Side-chain changes in a minibinder against a Bacteroidales DUF3127 domain-containing protein

Target sequence: MEITGIIKKIYPLQEGTSKSTGNKWKSMEFLLETEDRYPQSACLQLMNDNCTRFEIKEGDKVKVQFDLKAREWDNKAYNTLNAWKVDKVQ

Starting binder, 91 residues: GNGSAAAEADAAAIMSMVMMFDSMMGNLRYAIEDGDSLEKLLDMLANMADVLANIREAIASSKLSSSQRRRLRREVRSLEREARAVRRLLD

In silico complex, binder last:
């Protein structure tokens, strides 16, 4: 899926390491707001190398390609909007 | 019950890792479509296997019931099958 808007906020990078495997992962989220008459917003997730390779900053206008995923557990739903491509727009 | 707060926290942590795996799988599929190097694709798969190991550990140490842990273990096996299927595309 695709959305275009302004990056309003980039939240701090989160990192983790498994005690048993030593595995490292990175995750960060950013808030995007559309430039529509009635703006909409989305929180998008970047995983691992994507946290750094798109070189985003607050105020950038971007086109984001992302996946929607939801999972249900114990009568609750969990959502993620995974951004897999980010292109800066003029 | 109860553990209801501890069990709920455990479930949320496990689901967060499951959703991280889903995001990594999506990124892997797009990296394949983009023609990324085999070395990068295999590194991505290795990282995903590590997340599955972390999920298994979290399930085993959780305050969830035995039936809840069995359900989550079934989800993990499904994730593993998906990763193996994608790995076969690289052969």
């Amino acid at each position: 899926m695709e959305i275009t808007g302004i990056i309003k906020k980039i939240y701090p990078l989160q990192e983790g390491t498994s005690k048993s495997t030593g595995n490292k992962w990175k995750s960060m989220e950013f808030l995007l707001e559309t430039e529509d008459r009635y703006p909409q917003s989305a929180c998008l997730q970047l995983m691992n190398d994507n946290c750094t390779r798109f070189e985003i900053k607050e105020g950038d206008k971007v086109k984001v390609q992302f996946d929607l995923k939801a999972r249900e557990w114990d009568n609750k739903a969990y959502n993620t909007l995974n951004a897999w491509k980010v292109d800066k727009v003029q | 019950g109860n553990g209801s707060a501890a069990a709920e926290a455990d479930a949320a942590a496990i689901m967060s890792m499951v959703m991280m795996f889903d995001s990594m799988m999506g990124n892997l599929r797009y990296a394949i479509e983009d023609g990324d190097s085999l070395e990068k694709l295999l590194d991505m798969l290795a990282n995903m296997a590590d997340v599955l190991a972390n999920i298994r550990e979290a399930i085993a140490s959780s305050k969830l019931s035995s039936s809840q842990r069995r359900r989550l273990r079934r989800e993990v096996r499904s994730l593993e099958r998906e990763a193996r299927a994608v790995r076969r595309l690289l052969d």

The site on the DUF3127 protein was a surface of strands and neighbouring loops. Binder helix 1 lay across it, meeting the target's aromatic W25, W73, Y78 and W84, its charged D67, K69 and R71, and a patch formed by Q45, M47 and N82. Helix 2 reached the target loop carrying S18 and N23, while helix 3 met target R71 and W73.

All structures and binding changes described here are computed predictions, not experimental observations. Each step was compared with the parent, meaning the best design up to that point.

1. S23G/E57D. Binder S23, in helix 1, hydrogen-bonded to target Q45 and lay against N82, with a backbone hydrogen bond there too; E57, in helix 2, had no steady contact. The pair was predicted to be strongly deleterious. The binder could no longer be placed with confidence. Losing the serine hydroxyl is a plausible cause, but this step did not separate the two changes.

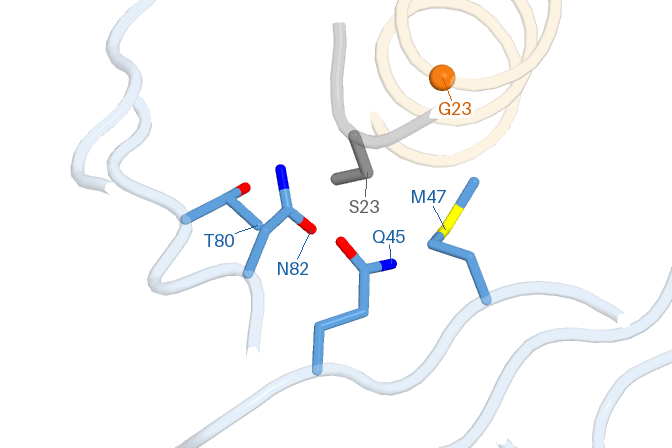
Binder S23G near target Q45, M47, T80 and N82, with the old side chain gray, the new one orange and target residues blue. Here and below, any dashes link polar atoms that lie close in one sampled model; the text goes by what most predictions agree on, which may be fewer bonds.

2. Y30W. The helix 1 tyrosine rested against target D67 and W84 and hydrogen-bonded to both. The change was predicted to be roughly neutral and was not kept. Tryptophan retained the bond to D67 and the packing with W84, suggesting that either aromatic hydrogen-bond donor can serve here.

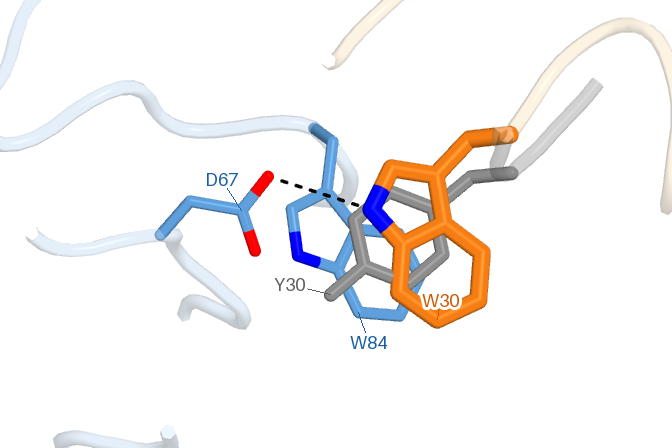
Binder Y30W beside target D67 and W84.

3. D22Q. Binder D22, in helix 1, lay against target K69 and formed a salt bridge with target R71. The glutamine variant was predicted to bind far worse. No reliable bound arrangement emerged, possibly because a longer, neutral amide cannot reproduce the way aspartate fits this basic patch.

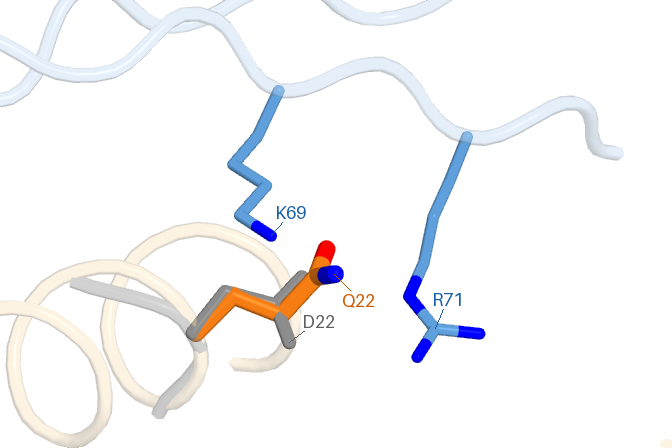
Binder D22Q with target K69 and R71.

4. M15F. This helix 1 methionine nestled among target R71, W73 and Y78. Phenylalanine was predicted to impair binding severely, and the complex was too uncertain to read contacts from. Although the neighbours include aromatics, the space between them may suit a flexible chain better than a rigid ring.

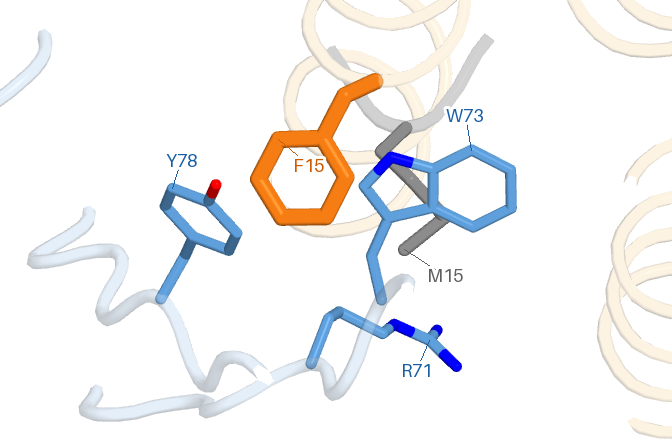
Binder M15F among target R71, W73 and Y78.

5. D22N. The aspartate next to target K69 and R71 became an amide of nearly the same size. The prediction was strongly deleterious, with no dependable placement of the binder. Since asparagine keeps the shape but removes the charge, the salt bridge probably mattered.

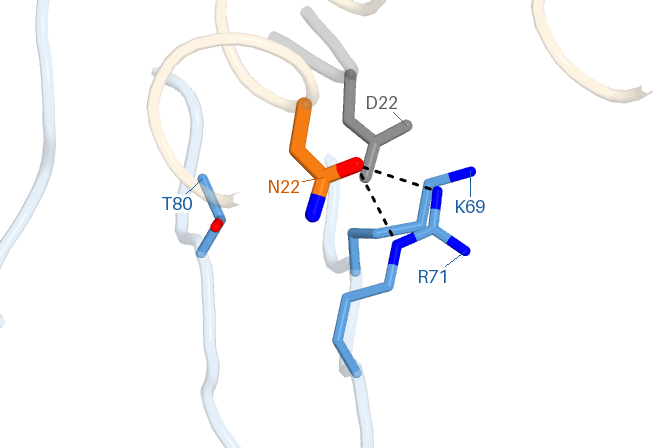
Binder D22N near target K69, R71 and T80.

6. D22E. Here the acid paired with target R71 kept its charge and grew by one methylene. This variant was predicted to bind much worse and gave no trustworthy complex. Charge alone therefore seemed insufficient, and the reach of the carboxylate probably counted as well.

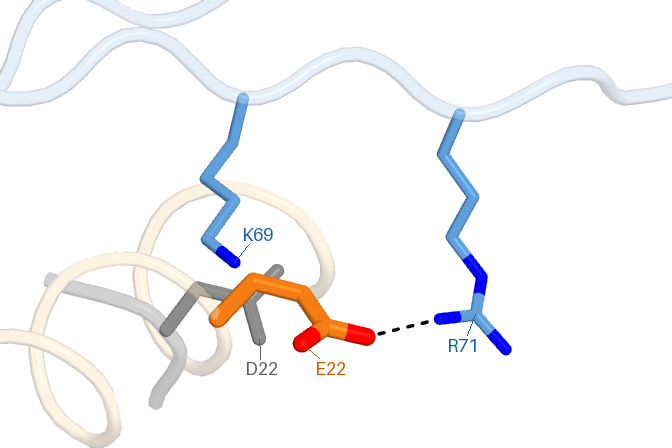
Binder D22E alongside target K69 and R71.

7. E33R. Binder E33, in helix 1, had no consistent contact with the target. Reversing its charge was predicted to improve binding, and the variant became the parent. The arginine only grazed target W84, while binder M20 picked up contact with target S27. These small differences do not clearly explain the gain.

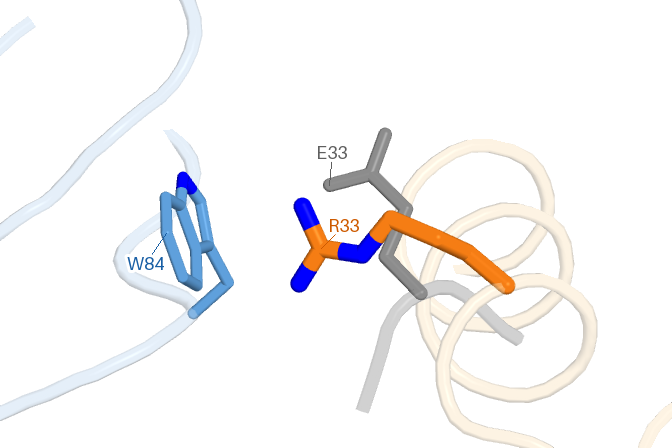
Binder E33R with target W84.

8. S23G/N54F. Binder S23 hydrogen-bonded to target Q45 and N82, and N54, in helix 2, just brushed target W25 in this parent. Together the changes were predicted to impair binding greatly. With no credible complex, the phenylalanine could not be judged separately, though the glycine shared with step 1 was a natural suspect.

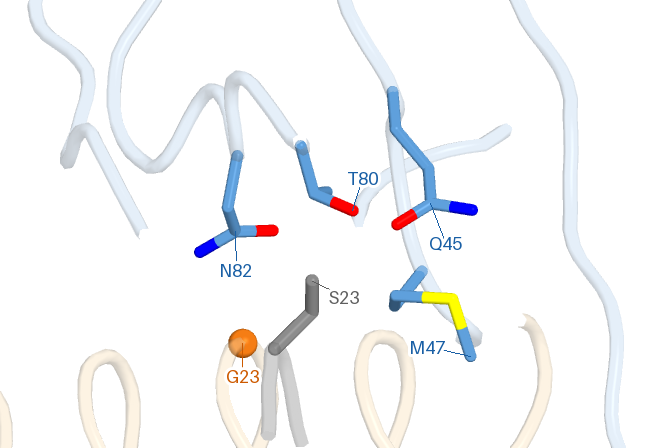
Binder S23G amid target Q45, M47, T80 and N82.

9. N47L. The helix 2 asparagine made only glancing contact with target loop residues N23, K24 and N48. Leucine was predicted to be beneficial and was carried forward. It settled against target N48, and binder D50 gained a hydrogen bond to target N23, although binder D22 lost some packing with target R71. Leucine may have filled this edge of the interface better, and it also favors a helix more than asparagine does.

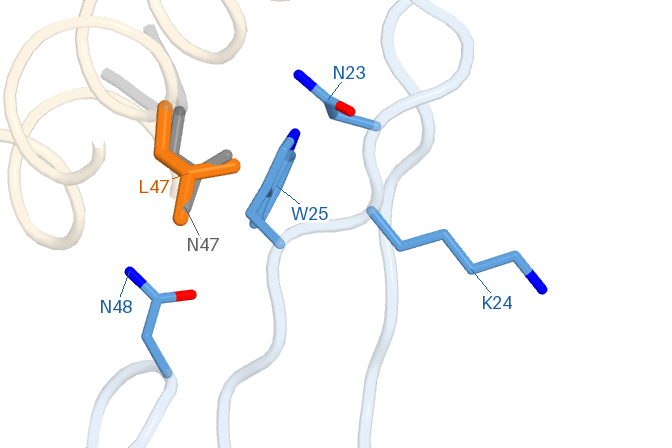
Binder N47L near target N23, K24, W25 and N48.

10. D22W. The aspartate still touched target K69 and held its salt bridge to target R71. With tryptophan, the design was predicted to bind worse. The ring lay against both residues, but the salt bridge was gone, and binder M15 and V18 lost contact with that arginine. A broad ring against basic side chains may have partly compensated for the missing ion pair.

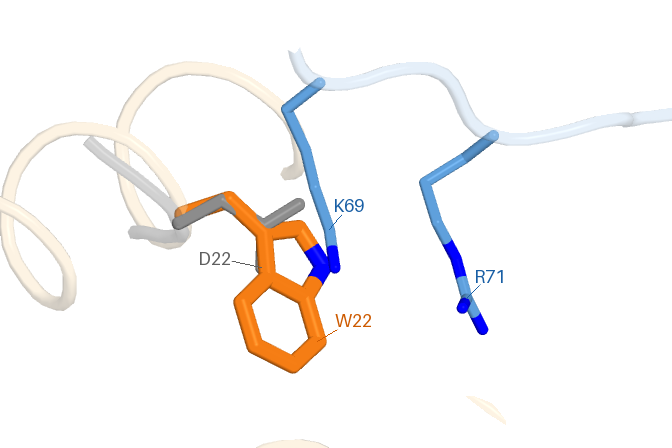
Binder D22W beside target K69 and R71.

11. D22M/Y30D. Binder D22 engaged target K69 and R71, while Y30 hydrogen-bonded to target D67 and leaned on D67 and W84. The combination was predicted to be highly deleterious. Methionine touched target R71 without a salt bridge, and the new aspartate sat near the equally negative D67. Binder R29 and K40 also came close to target K69 and R53, respectively. Poorer charge matching probably contributed, but neither change can be blamed alone.

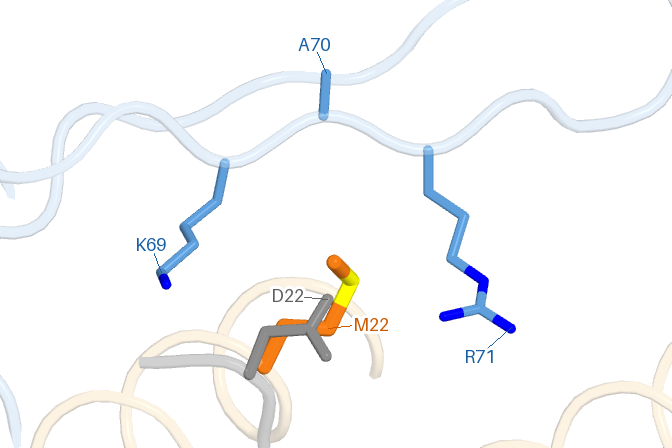
Binder D22M with target K69, A70 and R71.

12. M24Y. Binder M24, in helix 1, rested on target M47. Tyrosine was predicted to impair binding by a large margin. It kept that contact and reached target N48, while binder D50 lost its hydrogen bond to target N23. The contacts do not explain so large a drop, though the bulkier ring may have fitted poorly.

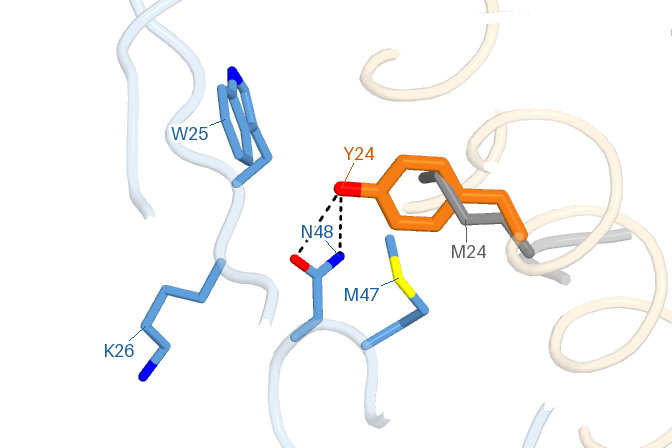
Binder M24Y near target W25, K26, M47 and N48.

13. S23G/L47N. The serine hydrogen-bonded to target Q45 and touched N82, and the leucine lay against target N48. The double variant was predicted to bind far worse, and its position on the target was uncertain. It both removed the serine hydroxyl and undid step 9, so each change may have contributed.

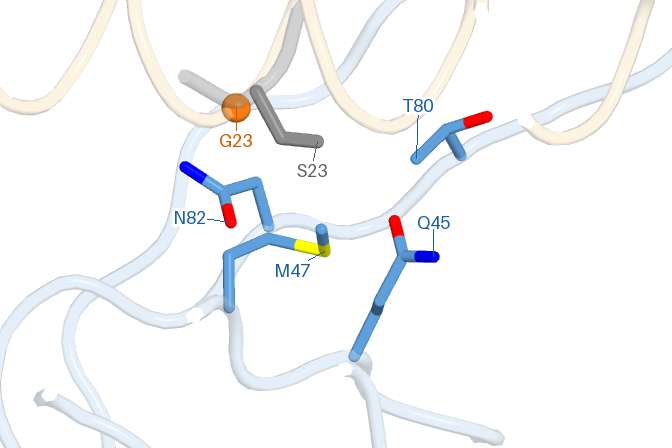
Binder S23G shown with target Q45, M47, T80 and N82.

14. V51I/Q68K. Binder V51, in helix 2, touched target W25, and Q68, in helix 3, touched target W73. This design was predicted to bind better and became the parent. Isoleucine stayed on W25, which now also met binder M24, although binder N54 lost its packing there and D50 lost its bond to target N23. Lysine kept the W73 contact and added a salt bridge to target D74. Fuller hydrophobic packing, the new ion pair or both could account for the gain.

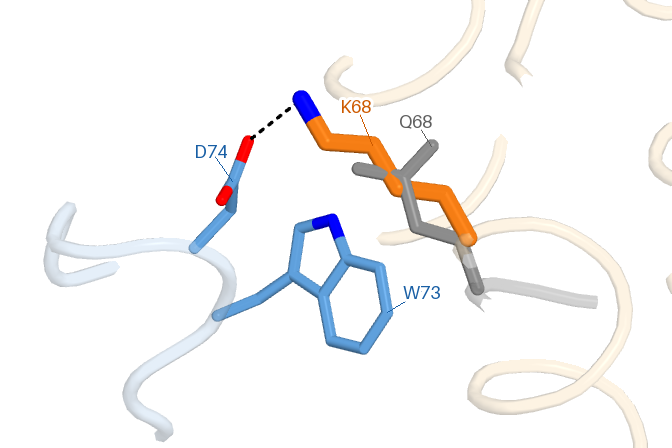
Binder Q68K beside target W73 and D74.

15. M19Q. This helix 1 methionine spread across target K69, A70, R71, Y78 and T80. The change was predicted to be strongly deleterious. Glutamine hydrogen-bonded to target T80 and the backbone of N79 but packed only against T80, and binder M15, M24 and L47 also lost packing. The new polar bonds apparently could not replace a broad nonpolar contact.

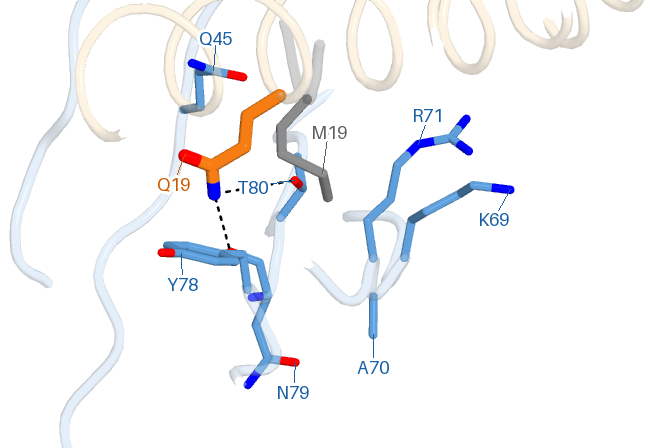
Binder M19Q among target K69, A70, R71, Y78, N79 and T80.

16. S23G. The serine that bonded to target Q45 and touched N82 was changed on its own. Glycine was predicted to impair binding severely. It made a backbone hydrogen bond to N82, but the serine's bond to Q45 was lost, as was the salt bridge from binder E75 to target R71. The missing hydroxyl and glycine's tendency to loosen helices are likely causes, and may also explain steps 1, 8 and 13.

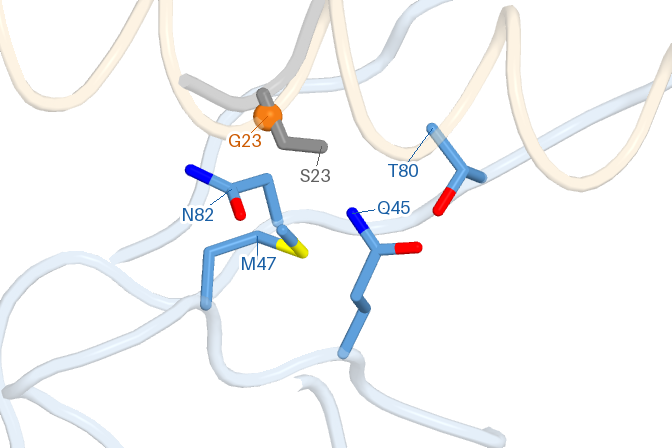
Binder S23G next to target Q45, M47, T80 and N82.

17. I51Y. The helix 2 isoleucine lay against target W25. The tyrosine variant was predicted to bind much worse. Its ring still met W25, but binder M24 lost contact with that tryptophan, and binder D50 traded a hydrogen bond to target S18 for one to N23. The larger side chain probably disturbed the fit around this loop.

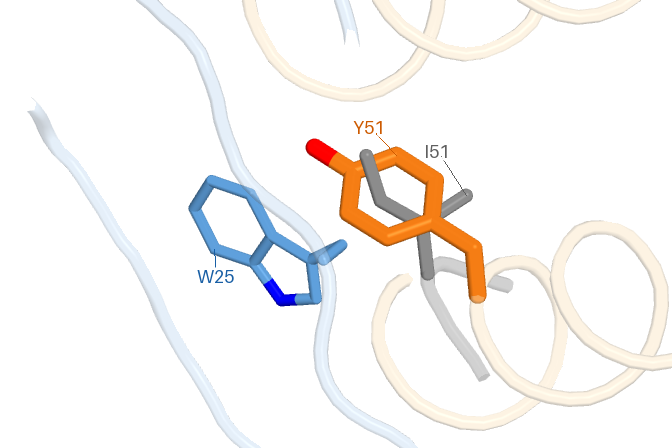
Binder I51Y with target W25.

18. M20K. Binder M20, in helix 1, sat against target W25, S27 and M47. Lysine was predicted to improve binding and was kept. It preserved those contacts and added a hydrogen bond to target Q14. Its methylene chain likely stood in for methionine, while its amino group reached a polar partner.

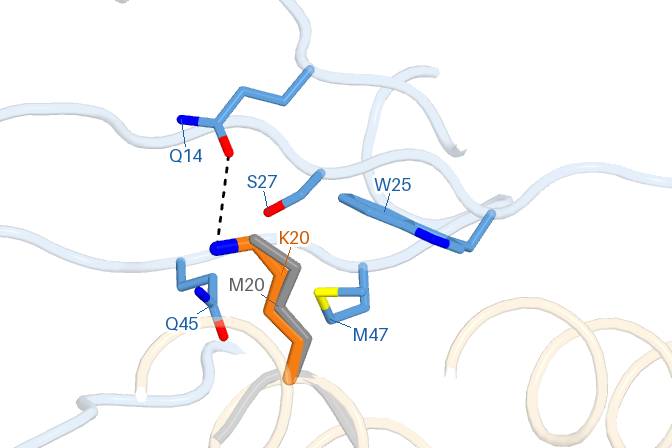
Binder M20K near target Q14, W25, S27, Q45 and M47.

The best design overall carried M20K/E33R/N47L/V51I/Q68K. It was predicted to bind far better than the start, with a confidently modelled interface.

Final sequence: GNGSAAAEADAAAIMSMVMKFDSMMGNLRYAIRDGDSLEKLLDMLALMADILANIREAIASSKLSSSKRRRLRREVRSLEREARAVRRLLD

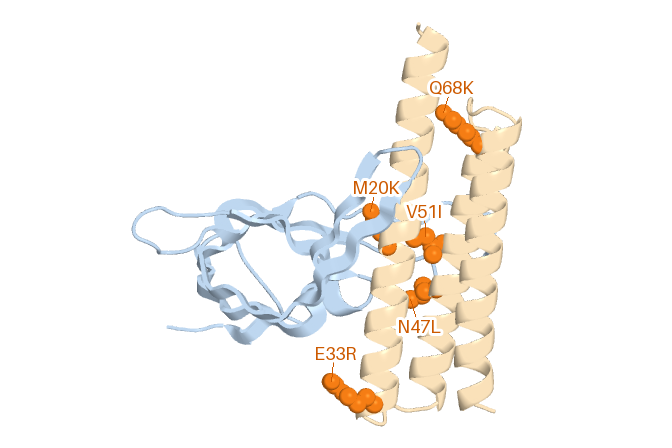
The whole final complex, with the target pale blue, the binder pale orange and side chains that differ from the start as orange spheres.

For this target, the predictions favor an interface built on binder helix 1. They favor flexible, nonpolar methionines at 15 and 19 over the surface around target R71 and Y78, and another at 24 against target M47 and W25. Short polar residues suit the positions between them: aspartate at 22 for target R71 and serine at 23 for target Q45. Binder position 20 suits a lysine that both packs and reaches target Q14, position 30 accepts tyrosine or tryptophan, and arginine is preferred to glutamate at 33.

On the flanking helices, the predictions favor leucine at 47 against target N48 and, tested only as a pair, isoleucine at 51 on target W25 with lysine at 68 beside target D74. They argue against phenylalanine at binder position 15, tyrosine at 24 or 51, glutamine at 19, glycine at 23, and every replacement tried for D22, however conservative.